A histidine flanked by a proline and an arginine sat in the middle of the site on this target, a helix-turn-helix transcriptional regulator from Streptomyces. To one side lay a hydrophobic patch, and to the other a surface rich in arginines.

Target sequence: MTFIRERLHPHLDTLRPREPGREASRLATGLRELLDSRIRAGGSLSEAADVRHAHPTHLIRRFEQTYGLPPHRYLTGKRIDQARGLLLGGHRPAGVAADVGFHDQAHLSRHFARHVGITPARYQRTRTGCAPIPT

The starting design, an 80-residue minibinder: SPREEVKRAIEAVLRSPDGLSPPLRAALRELLEAVDRGDYERVEDLADEITDMLFDDPSLSPEAVTRIMELIFFVMETFA

The two are predicted to dock like this:
Amino acid sequence: MTFIRERLHPHLDTLRPREPGREASRLATGLRELLDSRIRAGGSLSEAADVRHAHPTHLIRRFEQTYGLPPHRYLTGKRIDQARGLLLGGHRPAGVAADVGFHDQAHLSRHFARHVGITPARYQRTRTGCAPIPT
Amino acid sequence: SPREEVKRAIEAVLRSPDGLSPPLRAALRELLEAVDRGDYERVEDLADEITDMLFDDPSLSPEAVTRIMELIFFVMETFA
Repeated sequence: MTFIRERLHPHLDTLRPREPGREASRLATGLRELLDSRIRAGGSLSEAADVRHAHPTHLIRRFEQTYGLPPHRYLTGKRIDQARGLLLGGHRPAGVAADVGFHDQAHLSRHFARHVGITPARYQRTRTGCAPIPT
Repeated sequence: SPREEVKRAIEAVLRSPDGLSPPLRAALRELLEAVDRGDYERVEDLADEITDMLFDDPSLSPEAVTRIMELIFFVMETFA
């Protein structure tokens, strides 16, 4: 990172650092919007790159610079956030896994325990006090 | 099974004629081994490392970068 910055300023007449512009912010926001749609409907990185006329590396780099994490970790986090909401609404963990894009209940439980600290079923029971809604 | 689906996907990328740098190819082989072992934490770490490698290799085509990132999404969505 520091090495790259030094290479970008070889001449005195270019001493002003290149600031992230509205285009850089749009690239990061664009990838975030793609990831949000991928949870619900499935978007593709190539489509996002084509629509924004950008190399996919630039999309990924700007995303990580803006949000501080790789796109795949962002997607997992969003799925867990959605799962928490559904569990609080009384939905059964097995149905929740499919609804938020995890392969199965075991997959959801693994990530949920890692991020939240307890299983989805335990989370639902301790936070709502209610039986799950049939799905 | 999710493990076998993911292993097949990784293998397909490794067999692709795209010019993968030696470090990236080695990371993908390690990812395949970690999936085979069921080492979920290592798979997540490798996903991060591979993503970082895409930033550091200007020789990768847009098609190769896209394919590898879609592989990472698939691995994380299906297995890890």

The binder met that histidine, target His72, with its third and fourth helices. All structures and changes in binding described here were computed, and none was measured. Each trial was compared with the reference, the best design up to that point.

## Trial 1: D48Q+D52N+L60T

Binder Asp48 hydrogen-bonded to target His72 and paired with Arg73, Asp52 lay near the like-charged target Glu64, and Leu60 grazed target His55. Replacing all three was predicted to weaken binding. No reliable pose emerged, so I could only suspect that losing the salt bridge outweighed any relief from repulsion.

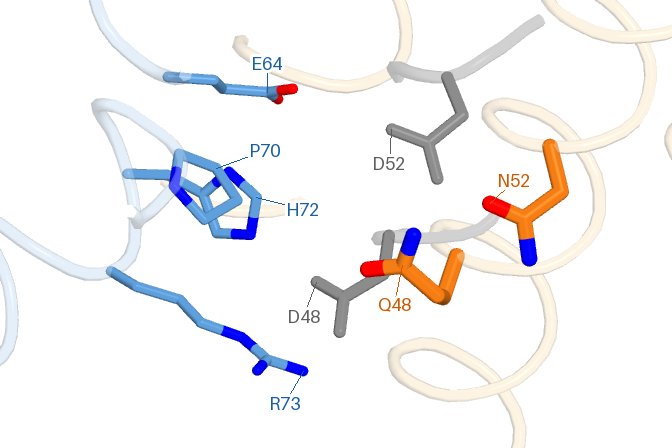
D48Q+D52N near target Glu64, His72 and Arg73, with old side chains gray, new ones orange and target residues blue. The close-ups each come from a single predicted structure, whose polar contacts are dashed; some don't hold up in repeat predictions, and the text doesn't count them.

## Trial 2: A47Q+E77Q

Binder Ala47 rested on target His72, while Glu77 bridged target Arg38 and Arg79 and touched Leu75 and His107. With two glutamines, predicted binding was weaker. Gln47 hardly reached the histidine, and Gln77 lay against target Gly42 and Arg79 without salt bridges. Binder Glu70 and Phe73 also lost target Arg38, suggesting a wider loosening.

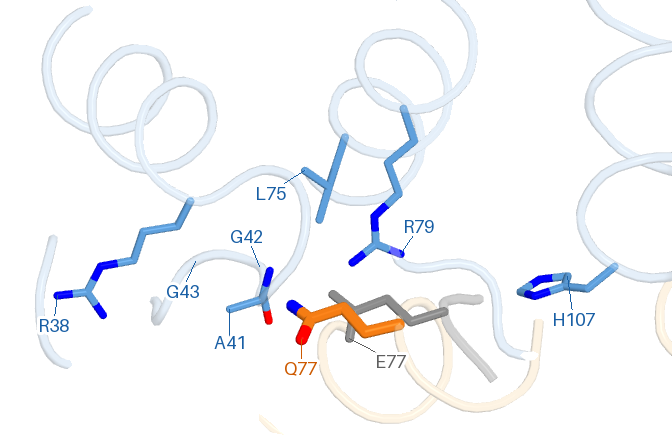
E77Q among target Arg38, Gly42, Leu75 and Arg79.

## Trial 3: E44L+P62I+V65I

Binder Glu44 paired with target Arg73 and Arg114, and Pro62 and Val65 together covered target His55 and Pro56. This variant was far inferior by the score. It could not be placed with confidence, perhaps because two separate parts of the interface were disturbed at once.

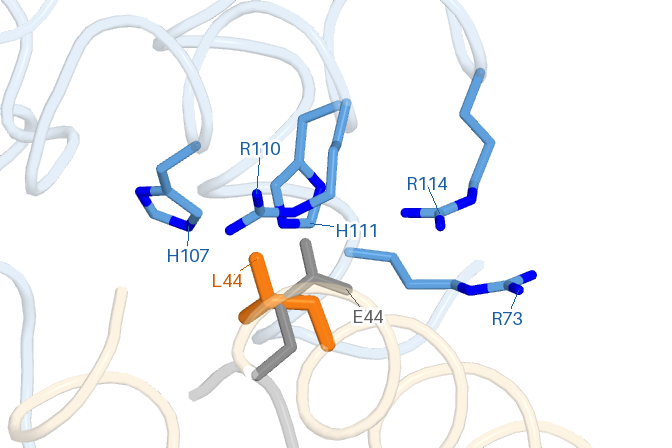
E44L facing target Arg73, Arg110 and Arg114.

## Trial 4: P62W+V65N

Here only binder Pro62 and Val65, both against target Pro56, were changed. The pair was expected to hurt. Trp62 merely brushed target His55, and Asn65 hydrogen-bonded to target Thr57. The binder shifted, its Ala47 and Asp48 losing target His72, which probably cost more than the new bond returned.

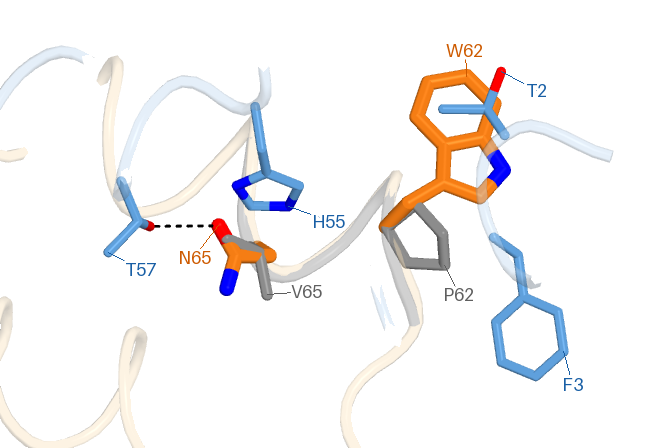
P62W+V65N near target His55 and Thr57, with the old binder laid onto the new pose.

## Trial 5: E44D+F55L

Binder Glu44 held target Arg73 and Arg114, and Phe55 lay across target Ile60, Arg61 and Glu64. Shortening both was predicted to strengthen binding, and this became the reference. Asp44 kept both salt bridges, while Leu55 gave up only Glu64. Leucine may have fitted the nonpolar surface without crowding that acid, though neither change was tested alone.

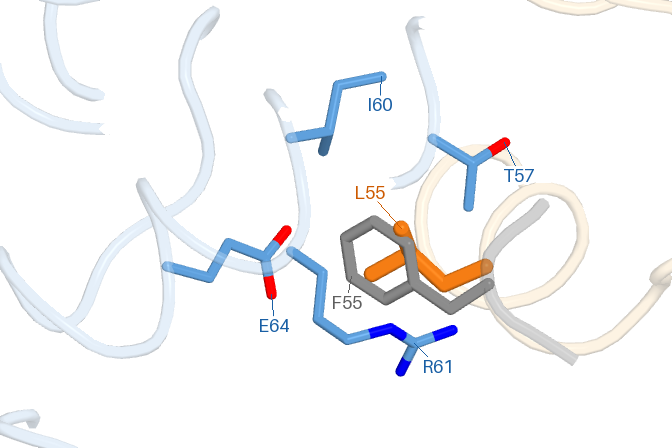
F55L against target Ile60, Arg61 and Glu64.

## Trial 6: F73Q+E77T

Binder Phe73 nestled among target Leu35, Arg38, Pro71, His72 and Leu75, and Glu77 paired with target Arg38 and Arg79. Predicted binding was much weaker after the changes. Gln73 bonded to the backbone of target Gly43, and Thr77 leaned on target Arg79. Binder Glu70 gained hydrogen bonds, but helix 3 lost contacts with target His72 and Arg73, possibly the greater effect.

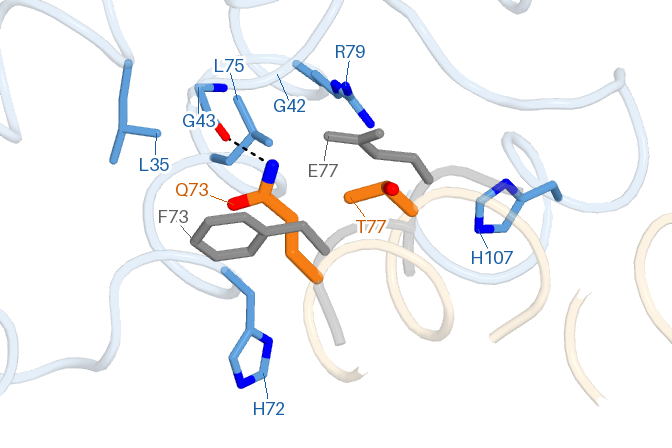
F73Q+E77T with target Leu35, Gly43, Leu75 and Arg79.

## Trial 7: Y40H+T66I+I72V

Binder Tyr40 touched target Arg110, Thr66 touched target Leu45 and Ser46, and Ile72 touched target His72. The combination was superior by the score and was carried forward. His40 added a hydrogen bond to Arg110, Ile66 extended to target Pro56, and Val72 stayed on the histidine, now joined by binder Thr51. Either the new bond or the extra hydrophobic cover could have accounted for the gain.

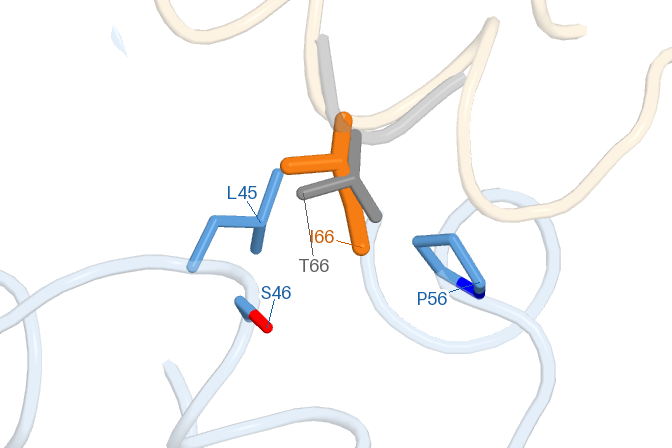
T66I beside target Leu45, Ser46 and Pro56.

## Trial 8: P62A+M76A

Binder Pro62 sat on target His55 and Pro56, and Met76 on target His72. Trimming both to alanine was expected to hurt. Ala62 kept its neighbors, but Ala76 offered only a backbone bond to target His107, and binder Thr51 also left His72. Uncovering that histidine seemed the likeliest cost.

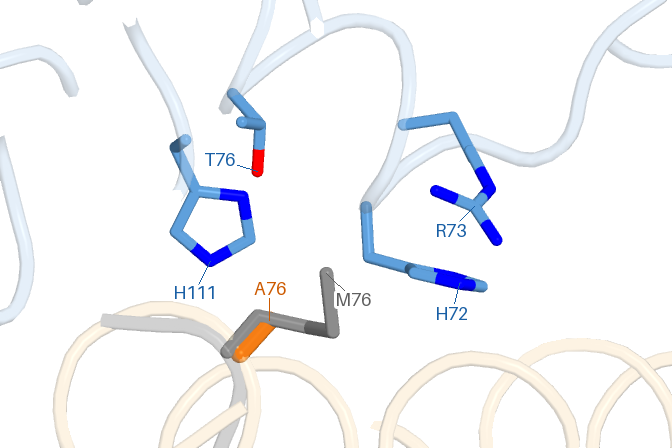
M76A near target His72, Arg73 and His111.

## Trial 9: E41D+D52Q+A80F

Target Arg114 formed a salt bridge with binder Glu41 and a hydrogen bond with the backbone of binder Ala80; Asp52 still faced target Glu64. The changes were predicted to weaken binding greatly. Asp41 switched to target Arg110, Gln52 skimmed Glu64, and Phe80 settled on target His107 and His111. Giving up both links to Arg114 may have outweighed the aromatic packing.

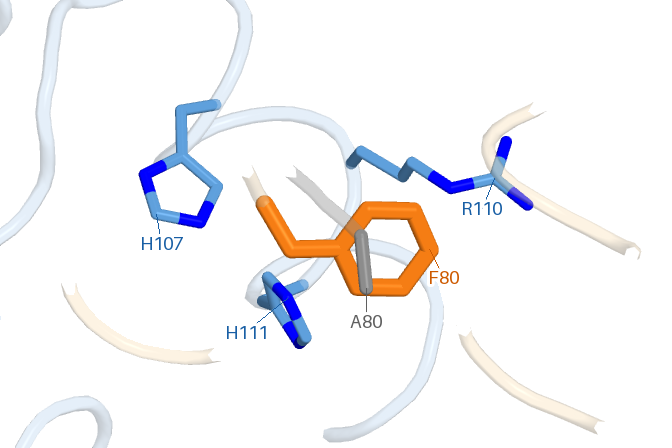
A80F with target His107, Arg110 and His111.

## Trial 10: D44H+L54M

Binder Asp44 bridged target Arg73 and Arg114, whereas Leu54 scarcely met target Thr57. Predicted binding was about the same, and the reference stood. His44 simply lay against Arg114, and Met54 grazed target Ile60. The salt bridges at position 44 therefore looked replaceable in this setting.

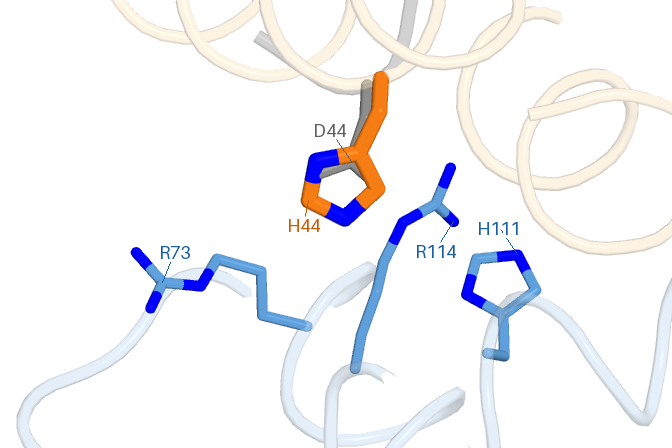
D44H near target Arg73, His111 and Arg114.

## Trial 11: P2A+E77S

Binder Pro2 touched target His103, and Glu77 shared a backbone bond with that residue while pairing with target Arg38 and Arg79. These changes were expected to help and entered the reference. Ala2 kept its contact. Ser77 retained the backbone bond, added another to target His107 and hydrogen-bonded to Arg79. A small polar residue may have seated the helix end better, despite the lost salt bridges, but Ala2 could have contributed.

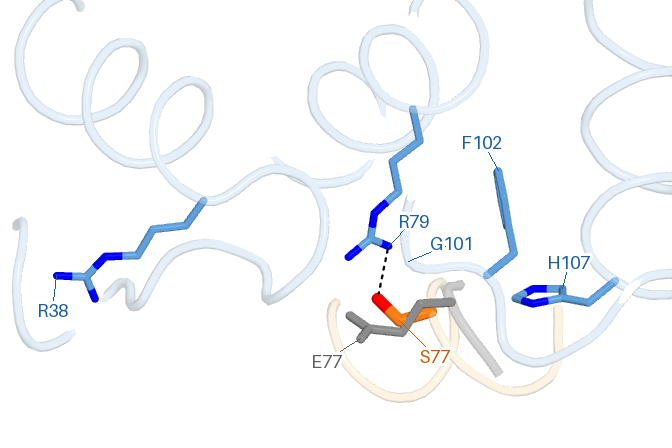
E77S among target Arg38, Arg79 and His107.

## Trial 12: T51S+P62K

Binder Thr51 lay against target His72, and Pro62 against target His55 and Pro56. The variant was level by the score and was not kept. Ser51 made only glancing contacts, while Lys62 still covered Pro56, its aliphatic stem presumably standing in for the proline ring.

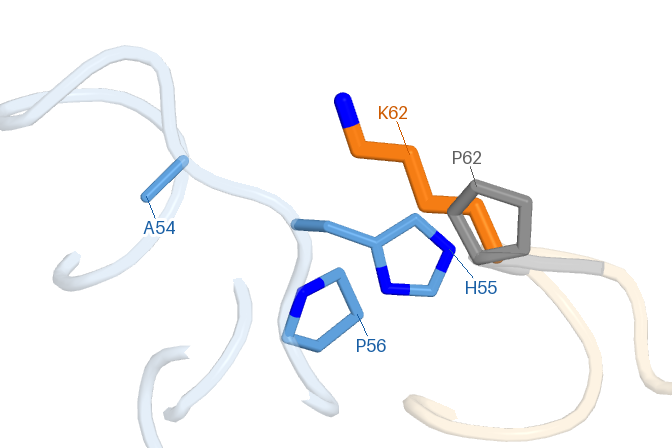
P62K beside target His55 and Pro56.

## Trial 13: M69F+F73Q

Binder Met69 contacted target Leu45 and Ile60, and Phe73 contacted target Leu35, Pro71, His72 and Leu75. Predicted binding hardly moved, leaving the reference in place. Phe69 kept the methionine's partners and reached Pro71. Gln73 touched target Gly42 and Leu75 and bonded to the Gly43 backbone, so new contacts may have offset those lost.

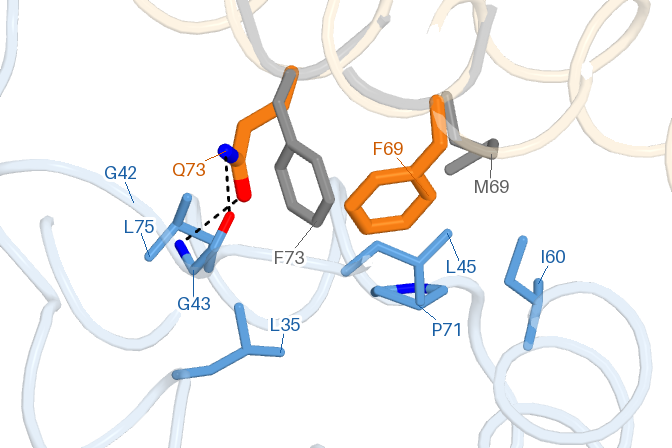
M69F+F73Q with target Gly43, Leu45, Ile60, Pro71 and Leu75.

## Trial 14: E5R+R15N+F73Q

Binder Glu5 and Arg15, on helix 1, had no steady partners, unlike Phe73 in its largely hydrophobic niche. The set was expected neither to help nor to hurt, and was dropped. Arg5 just reached target His103, Asn15 stayed free, and Gln73 again found target Gly43. The glutamine apparently did not need Phe69 to compensate.

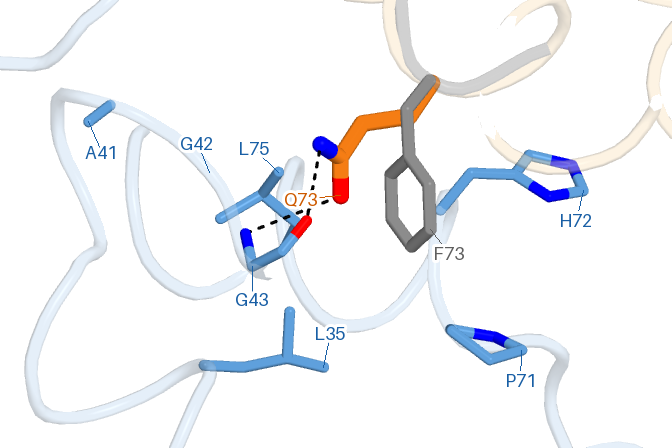
F73Q near target Leu35, Gly42, Gly43 and Leu75.

## Trial 15: T51S+F73Q

Binder Thr51 and Phe73 both touched target His72. Changing them together left predicted binding essentially unchanged, and the reference stayed. Ser51 brushed the histidine and Gln73 repeated its bond to target Gly43. The exposed backbone beside this niche probably let an amide serve about as well as a ring.

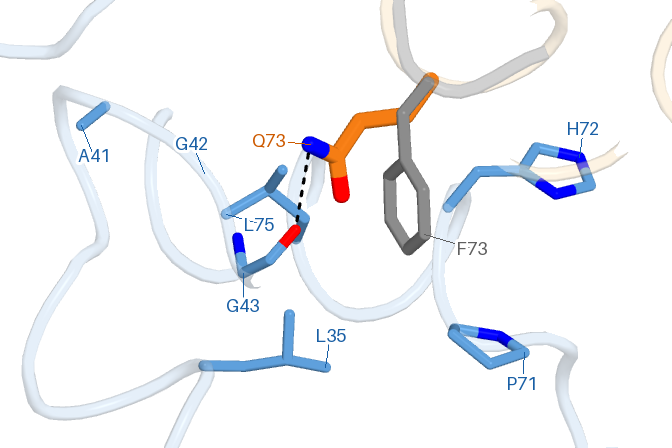
F73Q with target Gly43, Pro71, His72 and Leu75.

## Trial 16: E41L+M69Q+S77T

Binder Glu41 paired with target Arg114, Met69 covered target Leu45 and Ile60, and Ser77 bonded to target Arg79, His103 and His107. By the score, the result was greatly inferior. Leu41 lost the salt bridge, Gln69 put an amide against hydrophobic side chains, and Thr77 lost the backbone bond to His103. Any of these could have been responsible.

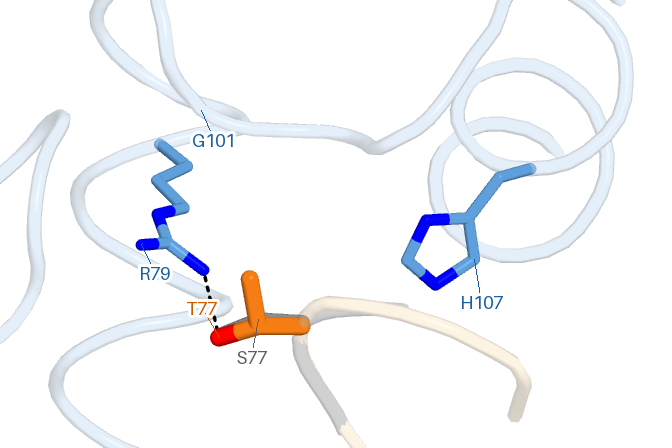
S77T near target Arg79, Gly101 and His107.

## Trial 17: M69E+E70P

Binder Met69 lay on target Leu45 and Ile60, while Glu70 only skimmed target Ser44, Leu45 and Ser46. The pair was expected to hurt badly. There was no trustworthy pose to inspect, but a charge on a hydrophobic patch and a proline interrupting helix 4 were both plausible causes.

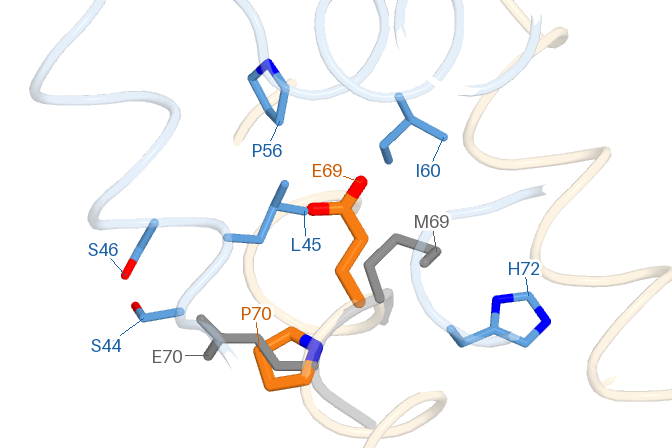
M69E+E70P laid onto the earlier design's pose, near target Leu45, Ser46 and Ile60.

## Trial 18: D44E+D48E+L55I

Binder Asp44 engaged target Arg73 and Arg114, Asp48 engaged target His72 and Arg73, and Leu55 rested on target Ile60 and Arg61. Predicted binding was far weaker. Glu44 kept only Arg114, Glu48 lost the His72 bond and approached target Glu64, and Ile55 lost a backbone bond to Arg61. Since the charges were unchanged, side-chain length and branching seemed to matter along helix 3.

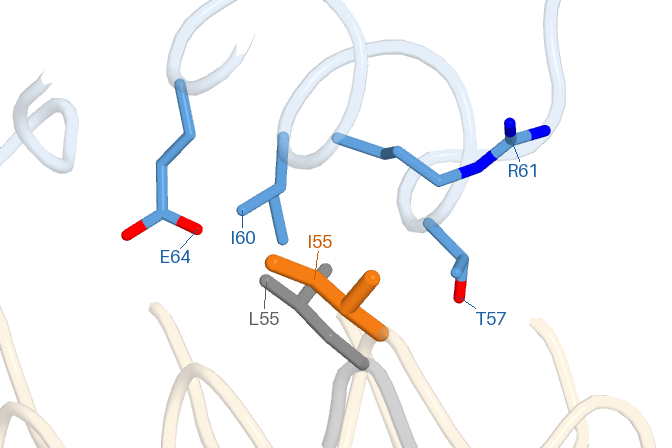
L55I against target Thr57, Ile60 and Arg61.

## Trial 19: M69L+M76E

Binder Met69 touched target Leu45 and Ile60, and Met76 touched target His72. Replacing both was predicted to weaken binding. Leu69 kept the same partners, and Glu76 even added a salt bridge to target Arg73, so the contacts did not explain the result. The cost of stripping water from a carboxylate was one possibility.

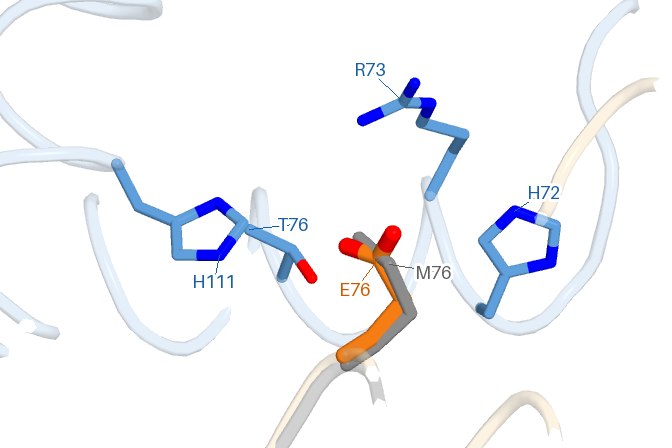
M76E beside target His72, Arg73 and His111.

## The final design

The best design came from trial 11 and carried P2A+Y40H+E44D+F55L+T66I+I72V+E77S. Its predicted binding was much stronger than that of the start, and its interface was modelled with confidence.

Final sequence: SAREEVKRAIEAVLRSPDGLSPPLRAALRELLEAVDRGDHERVDDLADEITDMLLDDPSLSPEAVIRIMELVFFVMSTFA

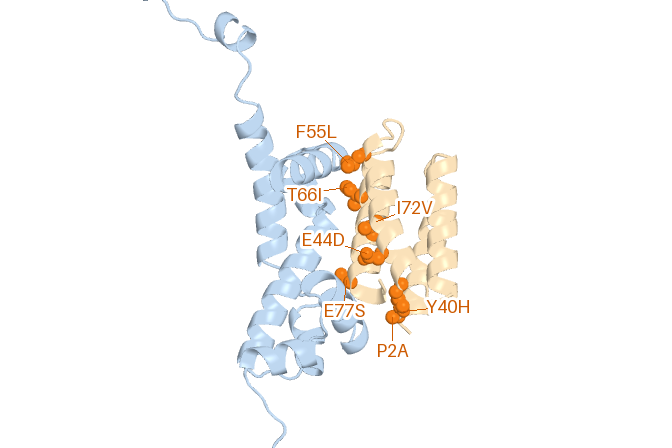
The final complex, with the target pale blue, the binder pale orange and side chains that differ from the start as orange spheres.

## What this target wanted

On binder helix 3, the predictions favored polar residues facing the basic surface: His40 at target Arg110, Glu41 at target Arg114, and a short Asp48 at target His72 and Arg73. Position 44 accepted aspartate or histidine, and leucine at 55 suited target Ile60 and Arg61.

On helix 4, they favored hydrophobic side chains at 65, 66 and 69 over target Leu45, Pro56 and Ile60, with Val72 and Met76 covering target His72 and a small serine at 77 beside target Arg79. Once that serine was present, position 73 took either phenylalanine or glutamine.

The predictions disfavored variants with glutamine or glutamate at binder position 48 or 69, alanine or glutamate at 76, threonine or glutamine at 77, proline at 70, or replacements at 62 and 65 together. All of these came with other changes, so they were cautions rather than isolated effects. Overall, a close fit around target His72 and the hydrophobic patch appeared to count for more than extra salt bridges.